The target is an oxidoreductase from the Streptomycetaceae, a family of soil bacteria, and the sequence used here may be only one domain of it. The binder is an antibody Fv, a VH paired with a VL. No laboratory measurement stands behind what follows: the structures and the binding outcomes alike are computed, and whether any of these designs binds in reality is unknown. Residues are numbered sequentially along each chain.

Target sequence: MDHVACRGGENFLKVWSHSGGRDSVDCYANRGRTNFGGWWVDRISTGNNDLIYYDENGDSVKIERWHDITFPNRPPKVSTIEIL

Starting binder: VH: EVQLQESGPSLVKPSQTLSLTCSVTGDSISDYDWSWIRKFPGNKLEYMGYISYSGRADYHPSLKSRISITRDTSKNQHYLQLSSVTTEDTATYYCANDDLYYWGEGTLVTVSA VL: DIVLTQSPATLSVTPGDSVSLSCRASQSVGNNLHWYQQKSHESPRLLIKYASTRESGIPSRFSGSGSGTDFTLSINSVETEDFGMYFCQQDNSEPLTFGGGTKLEIK

Modelled complex:
């Protein structure tokens, strides 16, 4: 899994998140798994990637490619992300 | 393709406020974090601060008392204001996304009496 | 603030030469060190992210190495379009900072 610069038209996994009063937009490509650091996720766009994310309780959620999901009320606190 | 263009006055007098616009095309500004960077004479680059996808701004500590970064999502624009300028603020000003992958063309702002 | 010191300040080379540009951080930045090229009258261009990952579309003659405090950008067989300024940038700690740059110029 590669952490890449966010570019239009590339269909990356794109994650909007916040922690400690800071916001971030992060883009990822290619199969693999990486620590996400327990940031609160506001939005996920999977692009051409099937995602599993793991929250801090160890629960996992799968989001298939070509989905754009927002979490306006209860953002998950994500420890780990994986592109299948 | 995402494209960025800076606009604003090229000459500003000392003590005035420098105001610049970054116009974004090709994607929504709500999808990225956006930064302002300036390049001084002598090729020194300084990260000035950013405005996030949610509209939250954060600034370089040395500029914090006189900088403001804002946005207008309906116009797909974000803005830089730098108050109380001196000749030391003469630089080329760039807008960029916060990954520093997309950059505007840059605009030279001269601060001169 | 993390100070990034680039050396040399200027490299004069002939096309076809191979070169190495250095960036040293005043404290560890892990792999959060990125390389940019800026040609005359152009905006900066991202070359290498996270010390060693070449950005899509960047020629394979560019490579990055290092971690912690010592980083190197290598250009194998410099081409005429490679002349310009090269900057390192860290985002490990706020505020984000840039190196002073290395000018790559024709001999």
């Amino acid at each position: 899994m590669d952490h890449v610069a966010c570019r239009g038209g590339e269909n990356f996994l794109k994650v909007w998140s916040h922690s400690g009063g800071r916001d971030s937009v992060d883009c990822y490509a290619n199969r693999g798994r990486t620590n996400f650091g327990g940031w609160w996720v506001d939005r996920i766009s999977t692009g051409n990637n099937d995602l599993i994310y793991y929250d801090e309780n160890g629960d996992s959620v799968k989001i298939e490619r070509w989905h754009d999901i927002t979490f306006p009320n209860r953002p998950p606190k994500v420890s780990t992300i994986e592109i299948l | 393709e995402v494209q960025l263009q800076e606009s604003g006055p090229s000459l500003v007098k000392p003590s005035q406020t420098l105001s610049l616009t970054c116009s974004v095309t090709g994607d929504s500004i709500s999808d990225y974090d956006w930064s302002w960077i300036r390049k001084f004479p002598g090729n020194k680059l300084e990260y000035m601060g950013y405005i996030s996808y949610s509209g939250r701004a954060d600034y370089h500590p040395s500029l914090k008392s006189r900088i403001s970064i804002t946005r207008d999502t309906s116009k797909n624009q974000h803005y830089l204001q730098l108050s109380s300028v001196t000749t030391e603020d003469t630089a080329t000003y760039y807008c960029a996304n916060d990954d520093l992958y997309y950059w505007g063309e840059g605009t030279l702002v001269t601060v001169s009496a | 603030d993390i100070v990034l010191t680039q050396s040399p300040a200027t490299l004069s080379v002939t096309p076809g030469d191979s070169v190495s540009l250095s960036c040293r951080a005043s404290q560890s930045v892990g792999n959060n060190l990125h390389w940019y090229q800026q040609k005359s009258h152009e905006s900066p261009r991202l070359l290498i992210k996270y010390a060693s990952t070449r950005e899509s579309g960047i020629p394979s003659r560019f490579s990055g190495s290092g971690s912690g405090t010592d980083f190197t950008l290598s250009i194998n067989s410099v081409e005429t379009e490679d002349f310009g300024m090269y900057f390192c940038q860290q985002d490990n700690s706020e505020p984000l900072t840039f190196g002073g740059g290395t000018k790559l110029e024709i001999k």

The site on the target combines strand residues, Lys14 to His18, Arg22 to Asp26 and the pair Asp42 and Arg43, with loop residues, His3 to Gly8 and Gly21. It is a mixed surface. Asp23, Asp26 and Asp42 carry negative charge, Lys14, Arg22 and Arg43 carry positive charge, and Val4, Ala5 and Trp16 offer nonpolar area. In the starting model the VH does most of the work. Its CDR-H1 and CDR-H2 lie along the strands, its CDR-H3 reaches the loop around Ala5 to Gly8, and the VL adds a few contacts at His3, Val4, Arg7 and Arg22.

The first design places methionine in place of Tyr53 in CDR-H2 of the VH. In the parent sequence this tyrosine packs against target residues Trp16, Asp23, Ser24 and Val25, and its side chain hydrogen-bonds to Asp42 and to the backbone of Ser17. The mutation ranks far lower, and the parent sequence is kept. The model no longer gives a reliable placement for the binder, so there are no new contacts to read. Methionine can fill nonpolar space, but it lacks the aromatic ring, which is probably part of what this spot needs.

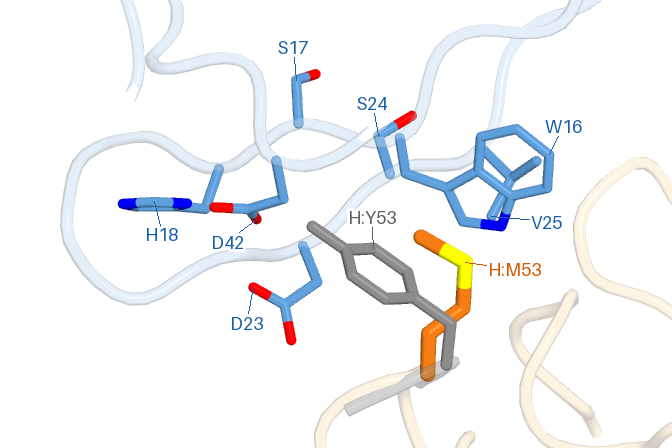
Methionine (orange) in place of VH Tyr53 (gray), laid onto the parent pose, with target residues Trp16, Ser17, Asp23, Val25 and Asp42 among those in blue. Throughout, dashed lines are the polar contacts of just the one model drawn; the text counts only contacts that most of the models share.

The second design has tyrosine in place of Asp99 in CDR-H3 of the VH. Asp99 packs on the target's Ala5 and hydrogen-bonds to the backbone of Cys6. With tyrosine the design scores far above its parent and becomes the new parent sequence. Tyr99 now packs on His3 and Asp26 of the target and hydrogen-bonds to Ser24 and Asp26. Neighbors shift as well: VH Tyr32 exchanges a hydrogen bond at Gly8 for one to Lys14. A likely reason for the gain is that a neutral aromatic residue suits the neighborhood of the acidic Asp26 better than a second negative charge does.

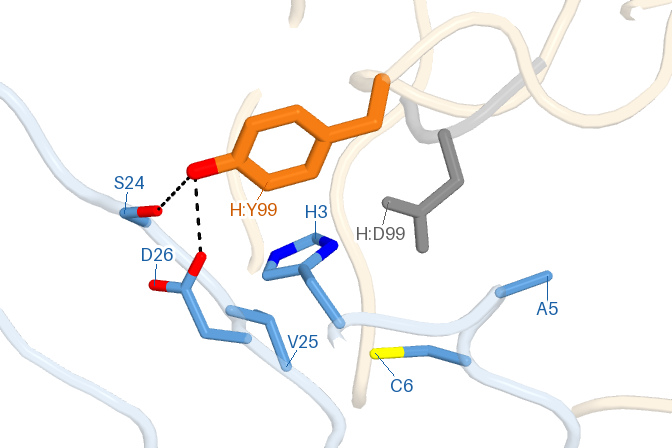
Tyrosine in place of VH Asp99, with target residues His3, Ala5, Cys6, Ser24, Val25 and Asp26.

In the third design, alanine stands in place of Tyr50 in CDR-H2 of the VH. The tyrosine packs on the target's Arg22 and hydrogen-bonds to the backbone of Asp23. Predicted affinity falls sharply, and the mutation is not carried forward. The binder's position on the target becomes uncertain in the model. Alanine has neither the ring nor the hydroxyl group, so it can replace neither contact, which plausibly accounts for the drop.

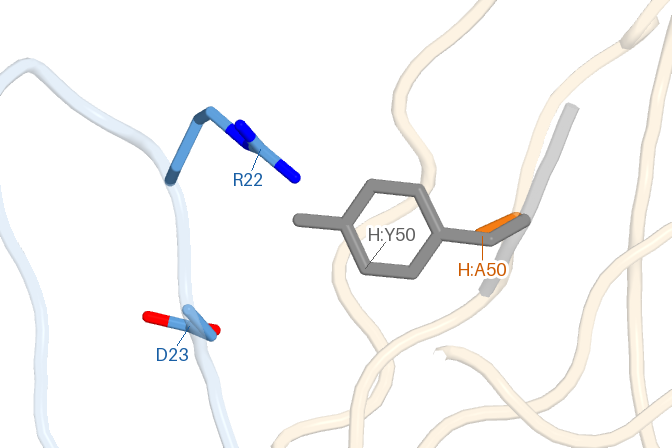
Alanine in place of VH Tyr50, with target residues Arg22 and Asp23.

The fourth design moves to the VL, with tryptophan in place of Glu94 in CDR-L3. The glutamate forms a salt bridge with the target's Arg22. The result is about level with the parent sequence, which therefore stays. Trp94 packs on Arg22, and VL Tyr50 gains a hydrogen bond to His3. Packing against the arginine may roughly repay the lost charge pairing.

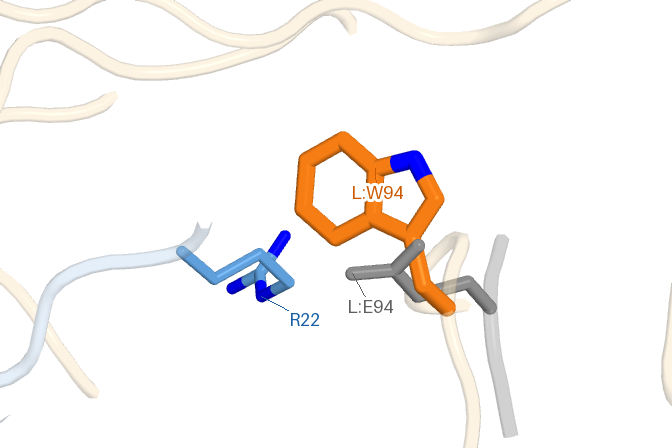
Tryptophan in place of VL Glu94, with target residue Arg22.

The fifth design carries histidine in place of Tyr102 in CDR-H3 of the VH. In the parent sequence Tyr102 packs on the target's Ala5 and hydrogen-bonds to the backbone of Cys6. This is expected to be a much weaker binder, and the parent sequence is unchanged. No dependable pose remains from which to read contacts. Histidine is also aromatic and polar, but it is smaller and lacks the phenol group of tyrosine, and that may be enough to lose the fit.

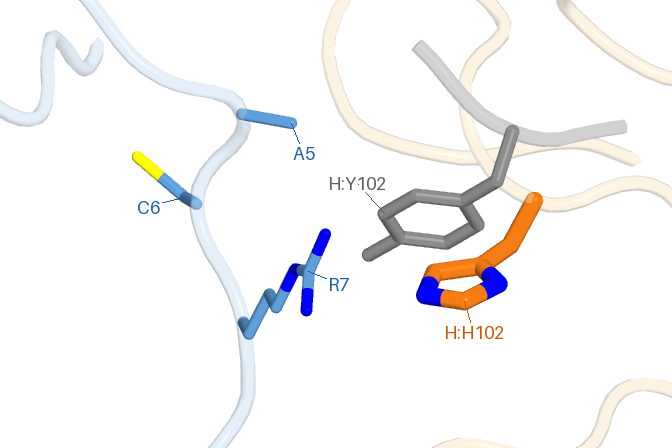
Histidine in place of VH Tyr102, with target residues Ala5, Cys6 and Arg7.

Two mutations come together in the sixth design: valine in place of VH Tyr99, and phenylalanine in place of VL Tyr50 in CDR-L2. Tyr99 packs on His3 and Asp26 and hydrogen-bonds to Ser24 and Asp26, while VL Tyr50 packs on His3. The pair is a far poorer predicted binder than its parent, and neither change is kept. The modelled complex loses its defined arrangement. Valine cannot form the side-chain hydrogen bonds of Tyr99, a plausible contributor, but the design does not separate the two effects.

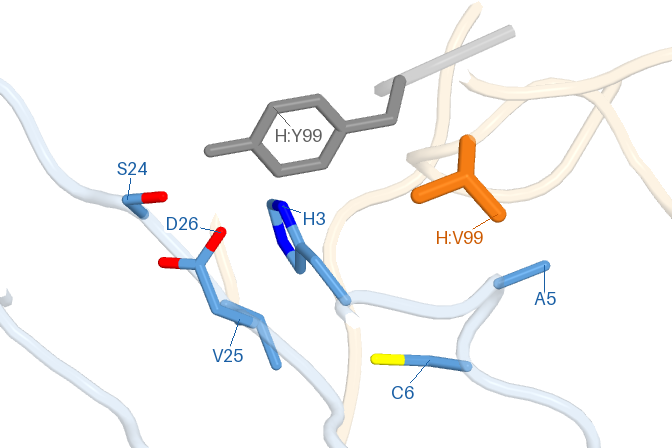
Valine in place of VH Tyr99, with target residues His3, Ala5, Cys6, Ser24, Val25 and Asp26.

The seventh design puts tyrosine in place of Asp33 in CDR-H1 of the VH. Asp33 hydrogen-bonds to the backbone of Val25 on the target. The design scores far below the parent sequence, which remains in place, and the model cannot settle how the binder sits. Tyrosine is much larger than aspartate, so crowding is a reasonable suspicion.

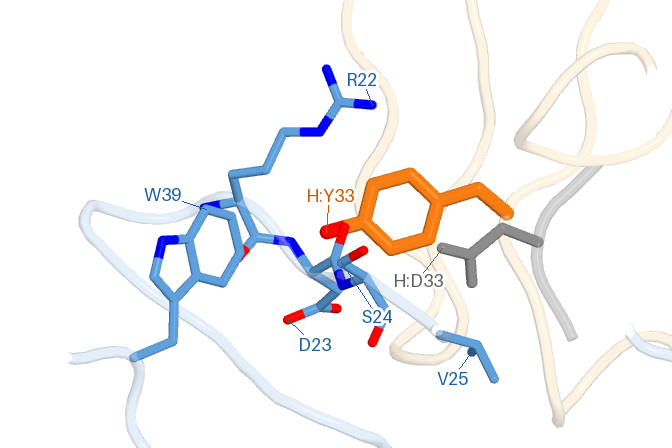
Tyrosine in place of VH Asp33, laid onto the parent pose, with target residues Arg22, Asp23, Ser24, Val25 and Trp39.

The eighth design returns to VH Tyr53, now with leucine in its place. The tyrosine's contacts are as before: packing on Trp16, Asp23, Ser24 and Val25, and hydrogen bonds to Asp42 and the backbone of Ser17. Predicted affinity again falls a long way, and the parent sequence stands. As with methionine, the placement is lost. Leucine is nonpolar and has no ring, so it can supply neither the aromatic surface nor the hydrogen bonds.

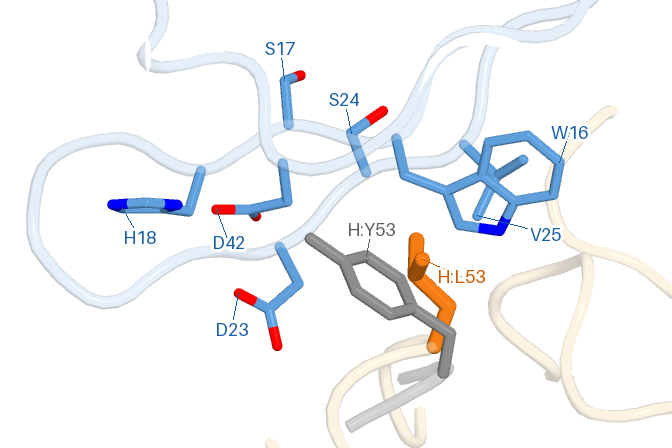
Leucine in place of VH Tyr53, laid onto the parent pose, with target residues Trp16, Ser17, His18, Asp23, Ser24, Val25 and Asp42.

In the ninth design, lysine is in place of Ser54 in CDR-H2 of the VH. The serine makes one hydrogen bond, to the target's Asp23. The outcome is essentially unchanged, so the mutation is not adopted. Lys54 packs on Asp23 and forms salt bridges with both Asp23 and Asp42, as its positive charge would suggest. Meanwhile VH Arg56 loses its hydrogen bond to the backbone of Gly21, which may offset part of the gain.

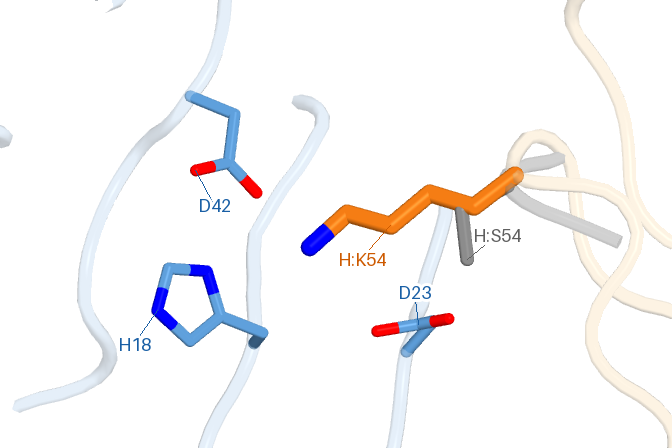
Lysine in place of VH Ser54, with target residues His18, Asp23 and Asp42.

The tenth design changes CDR-H3 of the VH twice, with phenylalanine in place of Tyr99 and isoleucine in place of Tyr102. Tyr99 holds His3, Ser24 and Asp26; Tyr102 packs on Ala5 and hydrogen-bonds to the backbone of Cys6. The double mutant ranks far lower and is set aside, with no trustworthy pose. Both replacements remove a hydroxyl group, so lost hydrogen bonding is a likely factor, though the share of each position is unknown.

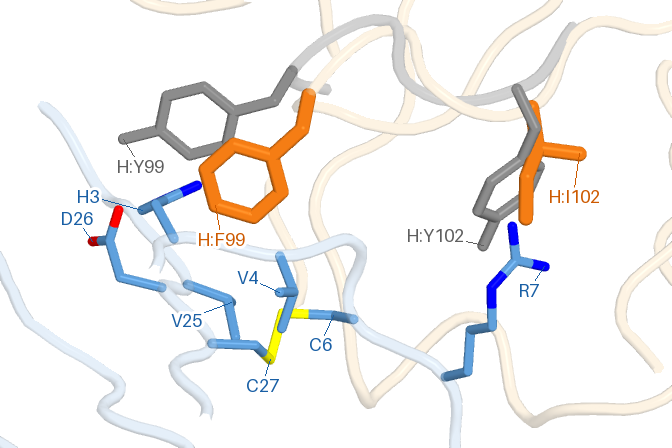
Phenylalanine in place of VH Tyr99 and isoleucine in place of VH Tyr102, laid onto the parent pose, with target residues including His3, Val4, Cys6, Arg7 and Asp26.

The eleventh design has asparagine in place of VH Asp33, the residue that hydrogen-bonds to the backbone of Val25. This one is a better predicted binder, and Asn33 joins Tyr99 in the parent sequence. The new side chain hydrogen-bonds to the backbone of Asp23 instead. Asparagine is close to aspartate in size but uncharged, which probably sits more easily beside the acidic Asp23.

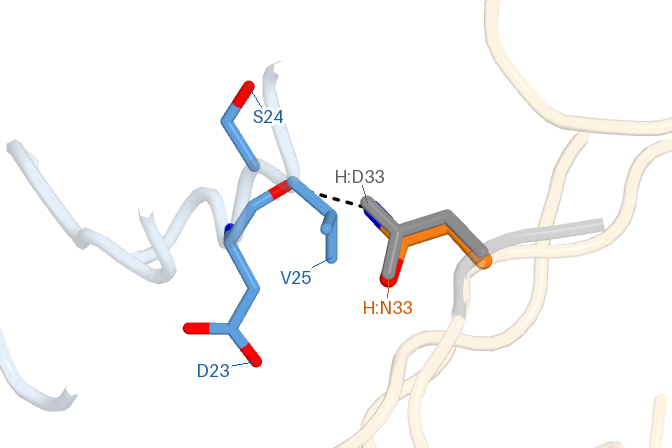
Asparagine in place of VH Asp33, with target residues Asp23, Ser24 and Val25.

The twelfth design repeats tryptophan in place of VL Glu94, now alongside Asn33. Here the glutamate both packs on and forms a salt bridge with the target's Arg22. Once more the prediction barely moves, and the parent sequence is retained. Trp94 keeps the packing and gives up the salt bridge, an exchange that seems close to neutral in either background.

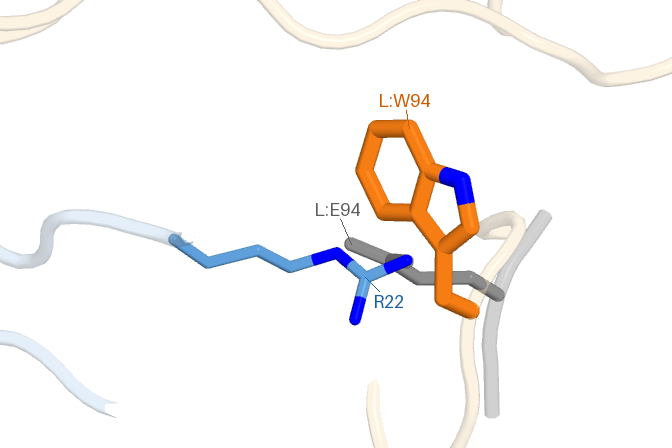
Tryptophan in place of VL Glu94 in the parent carrying Asn33, with target residue Arg22.

In the thirteenth design, arginine takes the place of Asn97 in CDR-H3 of the VH. Asn97 has only a marginal contact with the target's Ala5. The design is expected to be a far weaker binder, and the mutation is dropped. The model finds no convincing pose. The old contact is too slight to explain so large a fall, but a long, charged side chain may simply not fit where a small neutral one was tolerated.

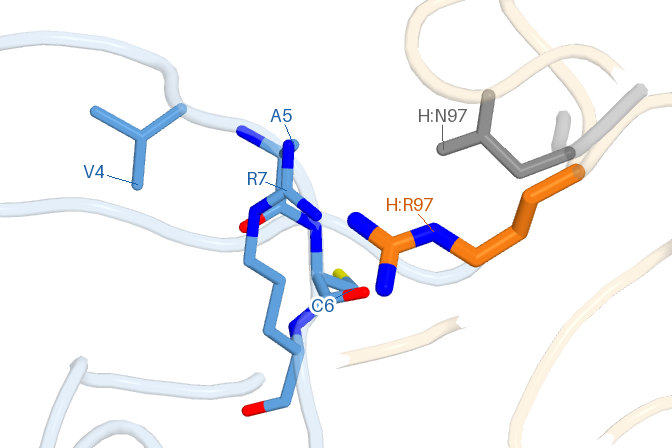
Arginine in place of VH Asn97, laid onto the parent pose, with target residues Val4, Ala5, Cys6 and Arg7.

The fourteenth design pairs two VH mutations: asparagine in place of Asp31 in CDR-H1, and arginine in place of Ser54 in CDR-H2. Asp31 makes a backbone hydrogen bond to Trp16 and a salt bridge with Arg43; Ser54 hydrogen-bonds to Asp23. Together they rank higher than the parent sequence, and both are carried forward. Asn31 keeps the bond to Trp16 and now hydrogen-bonds to Arg43, while Arg54 packs on His18 and forms a salt bridge with Asp23. VH Glu1 also comes to pack on Arg7. The positive charge of Arg54 suits Asp23, yet which mutation brings the gain cannot be told.

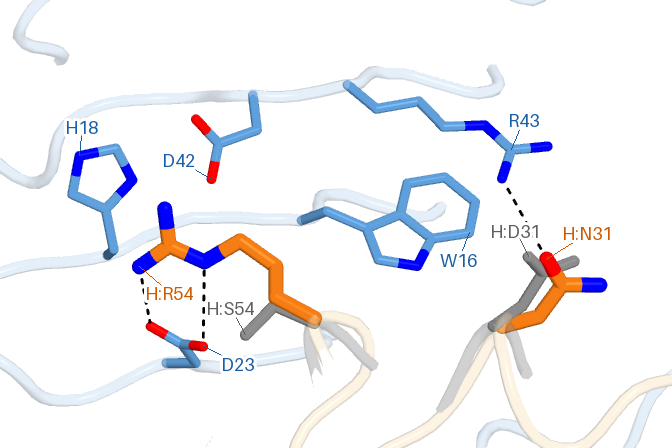
Asparagine in place of VH Asp31 and arginine in place of VH Ser54, with target residues Trp16, His18, Asp23, Asp42 and Arg43.

The fifteenth design combines lysine in place of VH Tyr50 with proline in place of VH Tyr102. Tyr50 hydrogen-bonds to the backbone of Asp23; Tyr102 packs on Ala5 and Arg7 and hydrogen-bonds to the backbone of Cys6. The double mutant scores below the parent sequence, which is kept. Neither new residue holds a lasting contact with the target, and VH Glu1 loses its salt bridge with Arg7. Both mutations remove an aromatic ring, a likely joint cause.

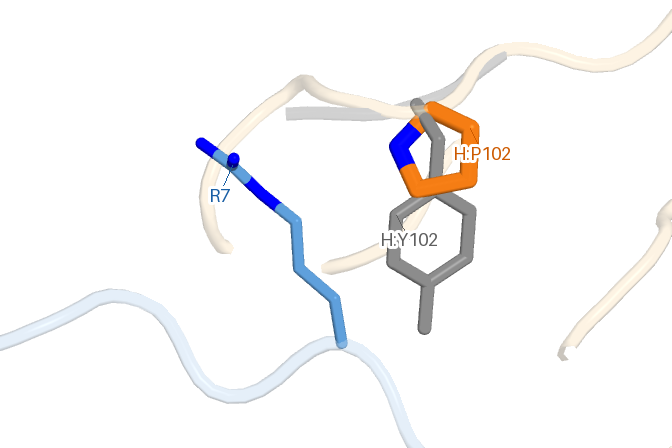
Proline in place of VH Tyr102, with the old binder laid onto the new pose and target residue Arg7.

The sixteenth design joins isoleucine in place of VH Asn33 with valine in place of VH Tyr101 in CDR-H3. Asn33 hydrogen-bonds to the backbone of Asp23. Tyr101 packs on His3, Val4 and Ala5 and hydrogen-bonds to His3, both side chain and backbone. Predicted affinity drops heavily, and the parent sequence holds. Ile33 packs on Asp23, Ser24 and Val25, but Val101 reaches only Ala5. Two nonpolar side chains replace two that hydrogen-bond, which probably matters, though not in known proportions.

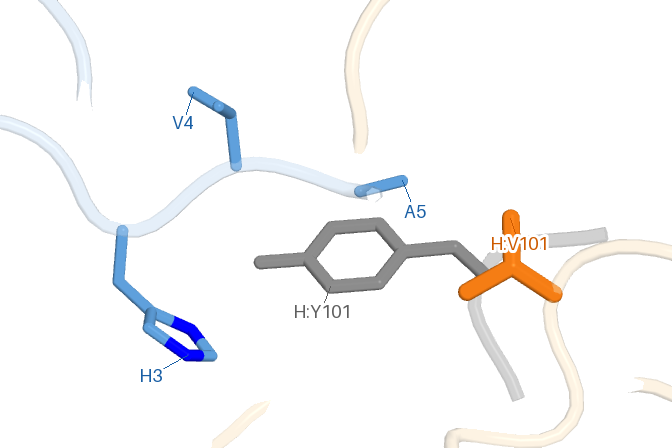
Valine in place of VH Tyr101, with target residues His3, Val4 and Ala5.

The seventeenth design sets arginine in place of VH Tyr53, whose packing and hydrogen bonds are those described earlier. It is a far poorer predicted binder, with no settled pose, and it is not adopted. Asp23 and Asp42 lie close by, so a positive charge might seem welcome, but it apparently does not make up for the missing aromatic ring.

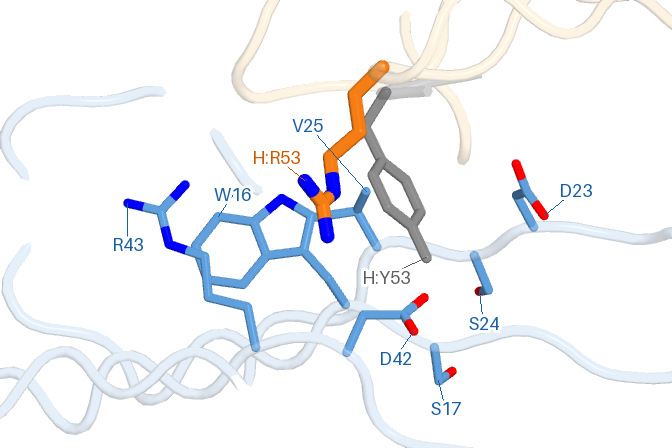
Arginine in place of VH Tyr53, laid onto the parent pose, with target residues Trp16, Ser17, Asp23, Ser24, Val25, Asp42 and Arg43.

The best design overall is thus the one carrying four VH mutations, Asn31, Asn33, Arg54 and Tyr99, with the VL unchanged. It ranks far above the starting binder, and its modelled interface is well defined.

Final binder: VH: EVQLQESGPSLVKPSQTLSLTCSVTGDSISNYNWSWIRKFPGNKLEYMGYISYRGRADYHPSLKSRISITRDTSKNQHYLQLSSVTTEDTATYYCANDYLYYWGEGTLVTVSA VL: DIVLTQSPATLSVTPGDSVSLSCRASQSVGNNLHWYQQKSHESPRLLIKYASTRESGIPSRFSGSGSGTDFTLSINSVETEDFGMYFCQQDNSEPLTFGGGTKLEIK

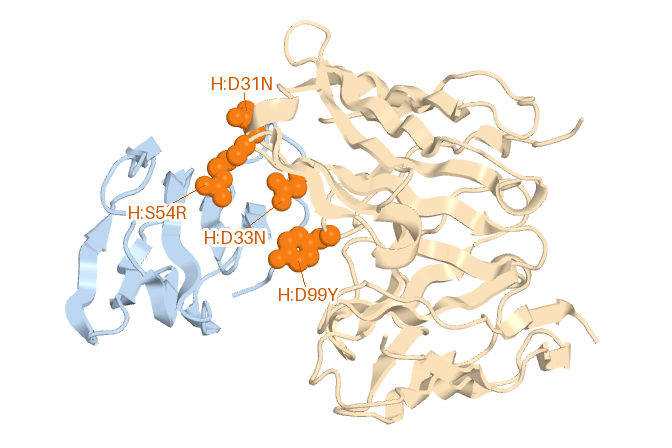
The whole complex, with the target in pale blue, the binder in pale orange and the side chains that differ from the start as orange spheres.

For this target, the predictions favor a VH whose tyrosines are left in place. Tyr53 is the clearest case: methionine, leucine and arginine all fail there, so an aromatic residue that can also hydrogen-bond looks necessary. Tyr50 does not tolerate alanine, nor Tyr102 histidine, and the paired designs at both positions agree without proving more. At position 99, tyrosine is strongly preferred to aspartate; valine and phenylalanine were seen only in company, so the value of its hydroxyl group is likely but not isolated. Tyr101 is probably useful too, on the evidence of one paired design.

Position 33 favors a compact, polar, uncharged side chain: asparagine improves on aspartate, tyrosine fails, and isoleucine does poorly in a pair. Near Asp23, position 54 accepts a positive charge. Lysine alone changes little, and arginine belongs to a better design only together with Asn31. Position 97 should not receive a bulky charged residue such as arginine. VL position 94, facing Arg22, takes glutamate or tryptophan about equally, so it offers freedom but, so far, no predicted gain.